# Designing a minibinder for a quinoa RNase H-like domain protein

The target is a reverse transcriptase RNase H-like domain-containing protein from Chenopodium quinoa.

Target sequence: MTPPLLSKTADGKSLQLYLAVSTQAVSAVLAREAESQQLPVYYISKTLLSVETRYSSLEKLVLALVVASRKIRHYFETHPIVVKTNYSVKVVLRRPELTG

Starting binder sequence: MNYTIIIYKSVNGKPEIALEFELELDEDISLKTVAAWFAAAIEQMRKIGLKFINKFKVESDDESLYIDFKDDLPELYKKYLKKLEKILKEEDEQ

Modelled complex:
């Protein structure tokens, strides 16, 4: 699956990491605020392994945070990050990117 | 129940916020347990190179805990570290 075209960050500015968990998946959207809007920078989606589907919500969120830090370590190193857990990932993305 | 986890880095001997995590759960989990899971998560993040992260605070409505990781993680958190390591090993094997 081709990820959508996403905006670029400015170094040092705070970023928002939206974590969402379900029975079957965890997802994360890294976003920045520009002109009072949330603009996506990066998207992560992971389908849970069979054993992981039985973890508690706290366990899934901790897994999601660690997975995100591994995949987008550069952003964790260069920006303060505010993590939010009560959001729909689709709302943050605003619109699907067209596929080519 | 609502929890706030604030993770710090040290700049010129003073803590600055590196990461702020606001957590809402349907169940009432002890602050010590939440802290233990986040300690495990932070240790994993430190292992991949985020070593500037060495202190965090966990708050709920009634209490707070402040944890400093310098060189040693309390025995209390060991089981959560072990569990998270197993989870991440399974992740790496797929």
């Amino acid at each position: 699956m081709t990820p959508p075209l996403l905006s670029k960050t400015a170094d040092g500015k705070s970023l928002q990491l939206y974590l969402a968990v379900s029975t079957q998946a965890v997802s994360a959207v890294l976003a920045r605020e520009a002109e009072s809007q949330q603009l996506p920078v990066y998207y992560i989606s992971k389908t849970l392994l069979s054993v992981e589907t039985r973890y508690s919500s706290l366990e899934k969120l901790v897994l999601a945070l660690v997975v995100a830090s591994r995949k987008i370590r550069h952003y964790f190193e260069t920006h303060p990050i505010v993590v939010k857990t009560n959001y729909s990932v689709k709302v943050v993305l605003r619109r699907p990117e067209l596929t080519g | 129940m609502n929890y706030t986890i604030i993770i710090y880095k040290s700049v010129n001997g003073k803590p600055e916020i590196a990461l702020e995590f606001e957590l809402e759960l349907d169940e009432d989990i002890s602050l010590k347990t939440v802290a233990a899971w986040f300690a495990a998560a932070i240790e994993q993040m430190r292992k991949i190179g985020l070593k500037f992260i060495n202190k965090f605070k966990v708050e709920s409505d009634d209490e707070s805990l402040y944890i400093d990781f310098k060189d040693d993680l309390p025995e209390l958190y060991k089981k959560y570290l072990k569990k998270l390591e197993k989870i991440l090993k399974e992740e790496d094997e797929q």

All structures and binding outcomes here are predicted by computation; none has been measured.

## Candidate 1: L19Q and L50A

What happens when binder leucines in strand 2 and a loop become glutamine and alanine?

Result: The candidate ranks lower than the starting design, which remains the current lead. Gln19 trades leucine's packing against target Phe76 for contact with Ile81, including a hydrogen bond to its backbone. Ala50 loses target Arg73, Phe76 and Glu77. Reduced hydrophobic cover around Phe76 is a plausible cause.

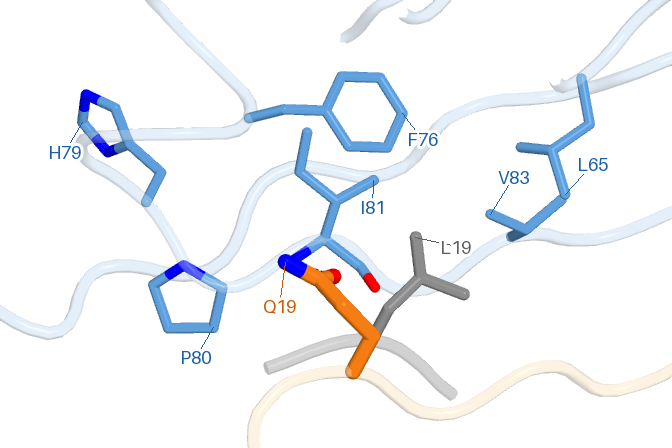
L19Q near target Phe76 and Ile81, with the old side chain gray, the new one orange and target residues blue. Here and below, any dashes link polar atoms that lie close in one sampled model; the description keeps to bonds found in a majority of the models.

## Candidate 2: I87M and E91L

How does binder helix 2 fare with methionine at 87 and leucine at 91?

Result: It ranks higher, and this candidate becomes the current lead. Met87 keeps isoleucine's contacts with target Tyr55 and Leu63 and adds Glu59. Leu91 gives up a salt bridge to target Lys46 but still packs there, reaches Leu63 and makes a backbone hydrogen bond to Glu52. Added packing and the removal of a negative charge beside Glu52 may both help.

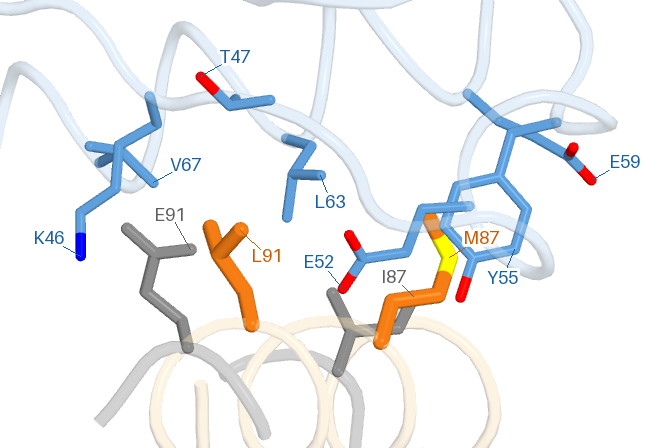
I87M and E91L with target Lys46, Glu52, Tyr55, Glu59 and Leu63.

## Candidate 3: E22M, I29E and F52M

What follows from changing one strand position and two loop positions in the binder?

Result: The ranking is about level, so the lead stays. Met22 loses the backbone hydrogen bond to target Thr85, while Glu29 rests against Leu58 as isoleucine does. Met52 keeps target Glu77 but leaves Phe76, suggesting that this particular aromatic contact is dispensable.

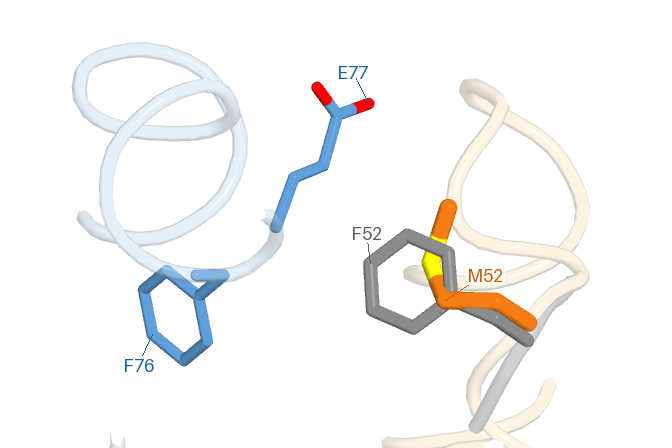
F52M beside target Phe76 and Glu77.

## Candidate 4: S10E and L23I

Do a new charge in binder strand 1 and a leucine isomer in strand 2 matter?

Result: The pair ranks higher and is carried forward. Binder position 10 has no lasting target contact before or after, and position 23 shifts from target Leu61 to Thr85. Nearby, binder Glu22 gains backbone pairing with target Val83 and a salt bridge to Lys84. Isoleucine's preference for strands may help, though neither substitution is tested alone.

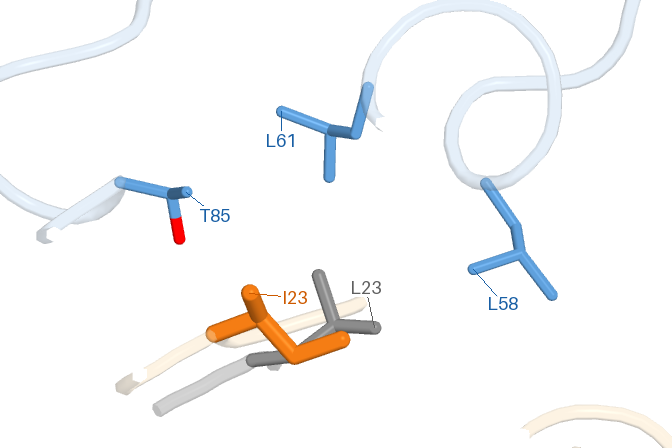
L23I among target Leu58, Leu61 and Thr85.

## Candidate 5: P15K and E24D

What if binder strand 2 trades a proline for lysine and shortens an acidic side chain?

Result: There is no real change in rank, and neither substitution is kept. Binder position 15 stays without a steady partner. Asp24 only grazes target Thr85, where Glu24 makes a backbone hydrogen bond, so that bond appears expendable.

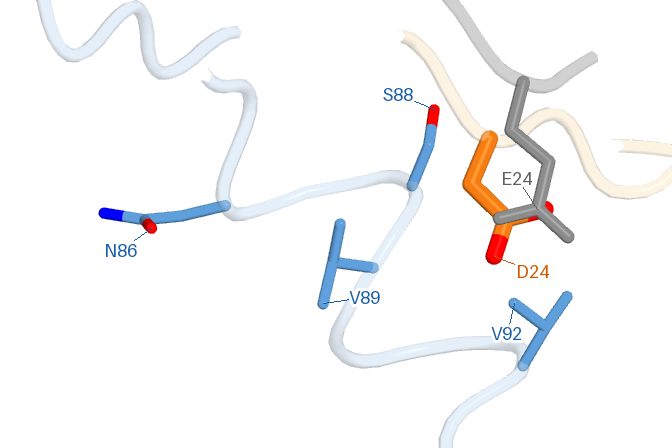
E24D with target Asn86, Ser88, Val89 and Val92.

## Candidate 6: T4K and W37S

How do lysine in binder strand 1 and serine in helix 1 compare with the lead?

Result: They rank lower and are dropped. Binder Trp37 spans target Leu58, Glu59 and Val62, whereas serine reaches only Leu58. Binder Glu22 also loses its links to target Val83 and Lys84. The missing ring may matter in this setting, but Lys4 could contribute indirectly, although like threonine it has no stable target contact.

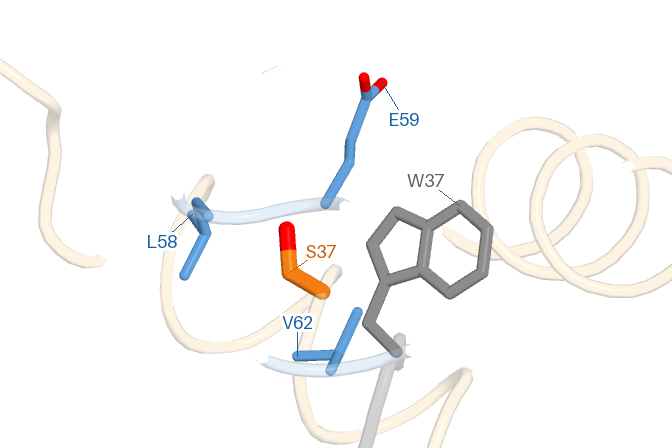
W37S facing target Leu58, Glu59 and Val62.

## Candidate 7: M87I and E90D

What comes of restoring binder Ile87 while shortening Glu90?

Result: This candidate roughly ties with the lead, which is retained. Ile87 holds target Tyr55 and Leu63 but loses Glu59. Asp90 gives up a hydrogen bond to target Tyr55 and draws back from the like-charged Glu52, effects that may cancel. The tie hints that E91L is the more useful half of candidate 2.

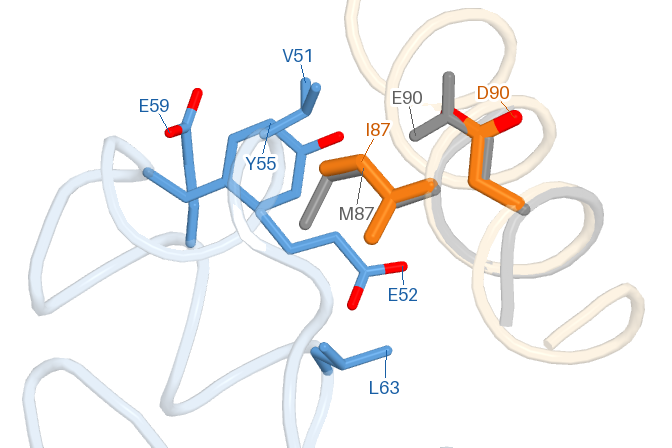
M87I and E90D near target Glu52, Tyr55, Glu59 and Leu63.

## Candidate 8: W37S, Q44Y and L73R

How does binder Ser37 fare alongside a new tyrosine and arginine?

Result: The rank holds about steady, and the lead is unchanged. Ser37 again keeps only target Leu58. Tyr44 preserves glutamine's packing with target Val66 and hydrogen bond to Arg70, while binder position 73 remains off the interface. Either these companions compensate for the lost tryptophan, or W37S is not the whole explanation for candidate 6.

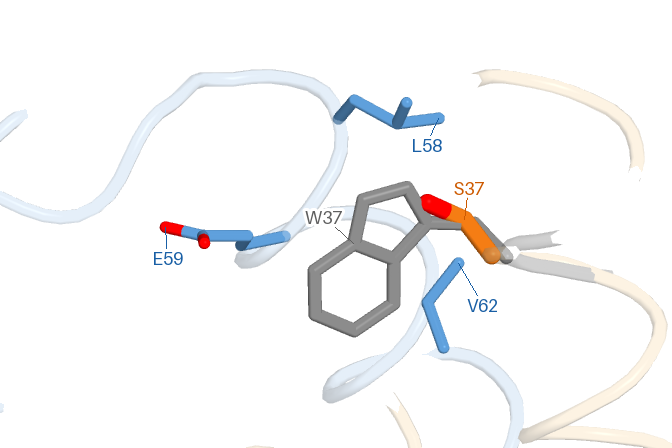
W37S with target Leu58, Glu59 and Val62.

## Candidate 9: F21M, E24D and E90V

What happens when the binder takes a flexible methionine at 21, aspartate at 24 and valine at 90?

Result: Ranking higher, this combination takes over as the current lead. Met21 keeps target Val83 and exchanges Leu65 for Leu61, while binder Ile23 and Leu25 gain contact with target Leu61 and Leu58, respectively. Asp24 again loses the bond to target Thr85. Val90 forgoes the hydrogen bond to target Tyr55 but lies against Glu52 without charge repulsion. Strand repacking and charge relief are both plausible contributors.

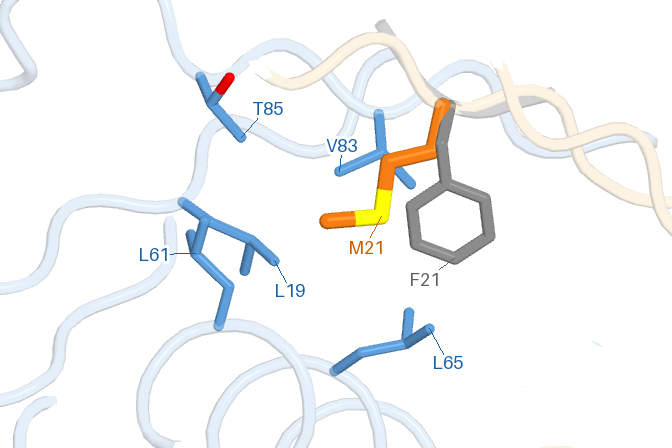
F21M among target Leu19, Leu61, Leu65 and Val83.

## Candidate 10: M21F, M45L and V90D

What if binder Phe21 returns, with leucine at 45 and an acid at 90?

Result: The design ranks far lower and is set aside. Phe21 moves back from target Leu61 to Leu65, and Asp90 only brushes Glu52. Leu45 meets target Val66 in place of methionine's Leu65 and Ser69, and binder Phe38 also loses Leu65. Earlier leads contain Phe21 and candidate 7 tolerates Asp90, so suspicion falls on M45L, though its effect is not isolated.

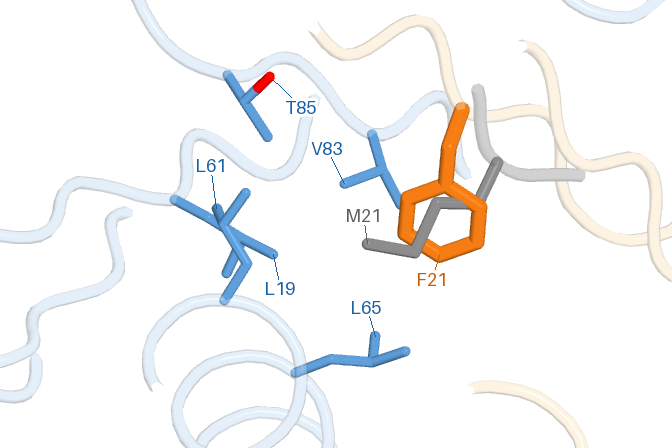
M21F with target Leu61, Leu65, Val83 and Thr85.

## Candidate 11: E22T and L25H

How does binder strand 2 respond to threonine and histidine?

Result: A lower rank leaves the lead in place. Thr22 loses the backbone hydrogen bond to target Thr85. His25 abandons leucine's packing against target Leu58 and scarcely reaches Ser57. Since candidate 3 tolerates losing the same bond, the lost hydrophobic contact is the likelier cause.

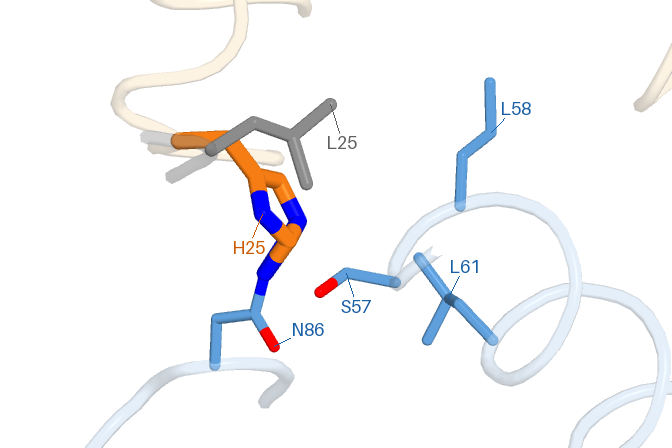
L25H near target Ser57, Leu58 and Leu61.

## Candidate 12: E16R and E20A

Does replacing two glutamates in binder strand 2 make a difference?

Result: The ranking hardly moves, and the lead stands. Neither residue at binder position 16 steadily engages the target. Ala20 pairs with target Ile81 and Val83 just as glutamate does, because these hydrogen bonds join backbone atoms.

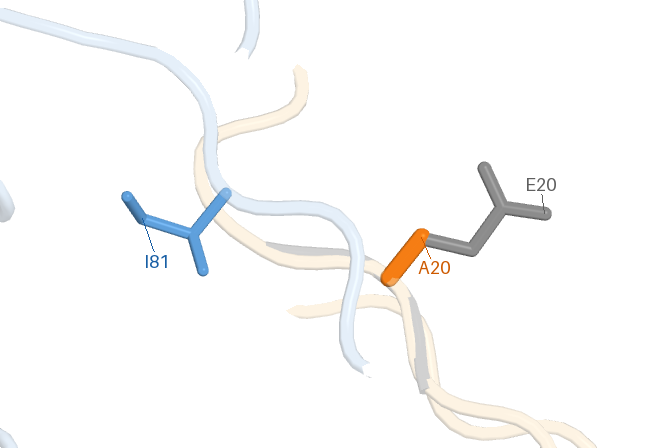
E20A beside target Ile81.

## Candidate 13: E20R and L25Y

What do larger side chains at binder positions 20 and 25 do?

Result: They rank on a par with the lead and are not adopted. Arg20 preserves the backbone pairing with target Ile81 and Val83. Unlike histidine, Tyr25 stays against target Leu58, adding a hydrogen bond to its backbone and contact with Ser57. These additions bring no evident gain in predicted binding.

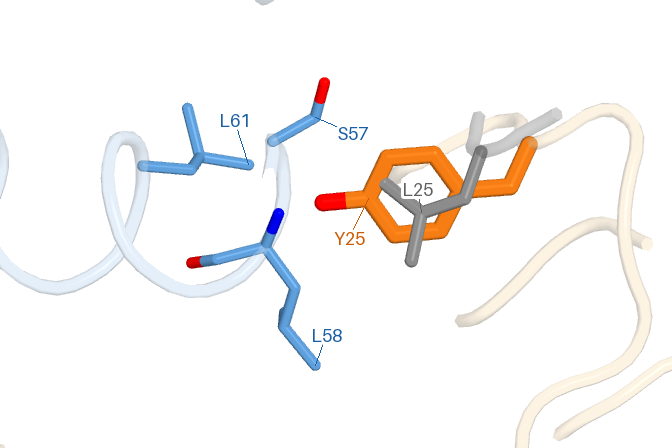
L25Y with target Ser57, Leu58 and Leu61.

## Candidate 14: K9R and L50I

How do conservative substitutions in binder strand 1 and a loop fare?

Result: The candidate ranks about the same, so the lead continues. Arg9 hydrogen-bonds to the backbone of target Phe76 and His79, where lysine merely skims Glu77. Ile50 loses target Glu77 but, unlike alanine, still covers Arg73 and Phe76, which may explain why it is tolerated.

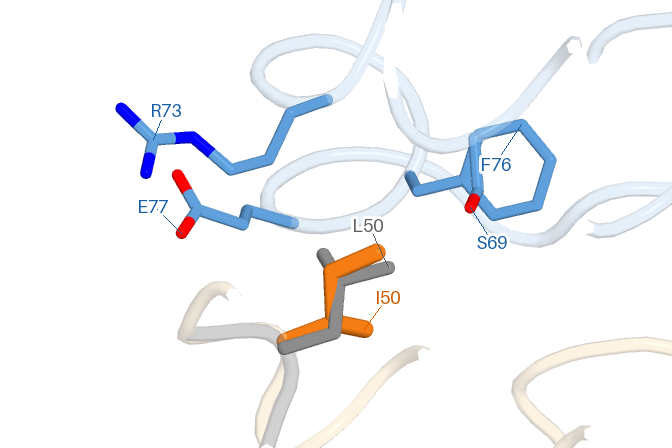
L50I near target Arg73, Phe76 and Glu77.

## Candidate 15: M21L and G49Q

What happens with a branched residue at binder position 21 and glutamine replacing a loop glycine?

Result: This pair ranks lower and is discarded. Leu21 retains target Val83 but loses Leu61. Gln49, like glycine, makes only glancing contact, yet neighboring binder Ile48 loses its packing and backbone hydrogen bond with target Arg73. Glycine may permit a loop shape that glutamine disfavors, though either substitution could contribute.

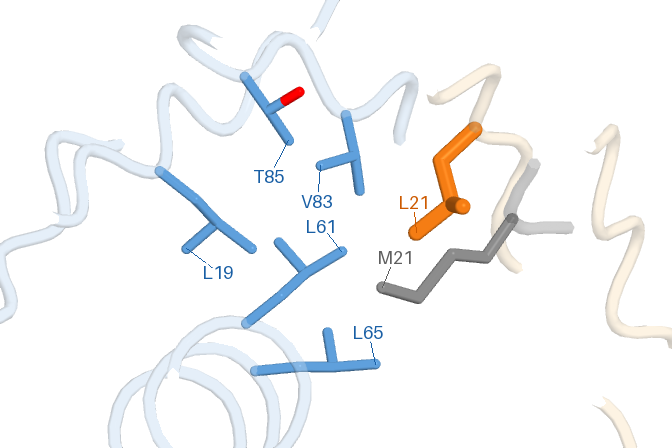
M21L among target Leu61, Leu65 and Val83.

## Candidate 16: A18I and L19F

What is the effect of extra bulk at adjacent positions in binder strand 2?

Result: The candidate ranks far lower, and the lead is kept. Ile18 maintains alanine's backbone pairing with target Ile81. Phe19 keeps target Phe76 and Val83 but exchanges Ile81 for Leu65. Crowding is possible, but the contacts alone do not explain so large a drop.

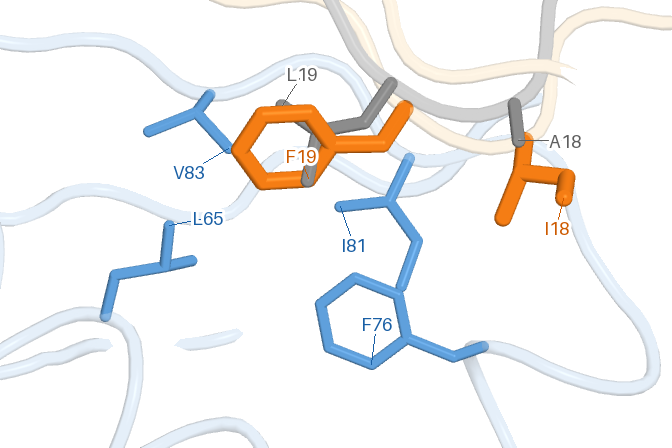
A18I and L19F with target Leu65, Phe76, Ile81 and Val83.

## Candidate 17: M21L and M45H

How does binder Leu21 fare with histidine at 45 in helix 1?

Result: The two rank about even with the lead and are not carried forward. Leu21 again loses target Leu61. His45 keeps methionine's contacts with target Leu65 and Ser69, adds Val66 and Phe76, and hydrogen-bonds to Ser69. This may offset a cost of Leu21, or Leu21 may cost little.

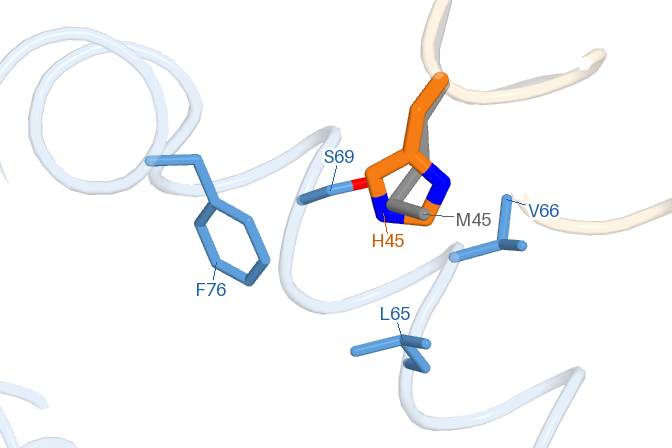
M45H facing target Leu65, Val66, Ser69 and Phe76.

## The final design

Candidate 9 is the best overall. It ranks far higher than the start, has a confidently predicted interface, and carries S10E, F21M, L23I, E24D, I87M, E90V and E91L.

Final binder sequence: MNYTIIIYKEVNGKPEIALEMEIDLDEDISLKTVAAWFAAAIEQMRKIGLKFINKFKVESDDESLYIDFKDDLPELYKKYLKKLEKMLKVLDEQ

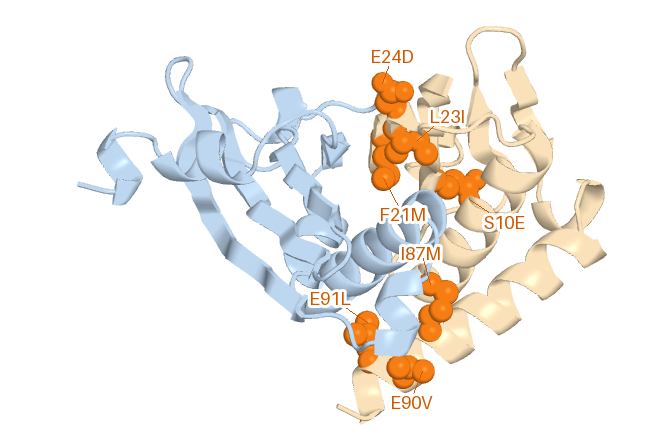
The final complex, with the target pale blue, the binder pale orange and side chains that differ from the start as orange spheres.

## What this target wants from a binder

The predictions favor a binder strand whose backbone, at positions 18 and 20, pairs with target Ile81 and Val83. The side chain at 20 can be acidic, basic or small. Medium-sized hydrophobic residues suit the strand's packing face: binder Leu19, Met21, Ile23 and Leu25 cover the target from Phe76 and Val83 across to Leu61 and Leu58.

In helix 1 and the following loop, binder Trp37 and Phe38 cover target Leu58, Val62 and Leu65, although the tryptophan is replaceable in one combination. Binder position 45 accepts methionine or histidine, both reaching target Leu65 and Ser69. Position 50 accepts leucine or isoleucine against target Arg73 and Phe76.

In helix 2, the predictions favor hydrophobic residues at binder positions 84, 87, 88 and 91 around target Leu63, with uncharged Val90 and Leu91 beside target Glu52. Binder Lys83 and Asp92 supply salt bridges to target Glu59 and Arg70.

Because substitutions come in groups, individual warnings are inferences. The predictions argue against acids crowding target Glu52 and, in the binder, against added bulk at 18 and 19 together, glutamine at 19 or 49, histidine at 25, leucine at 45 and alanine at 50.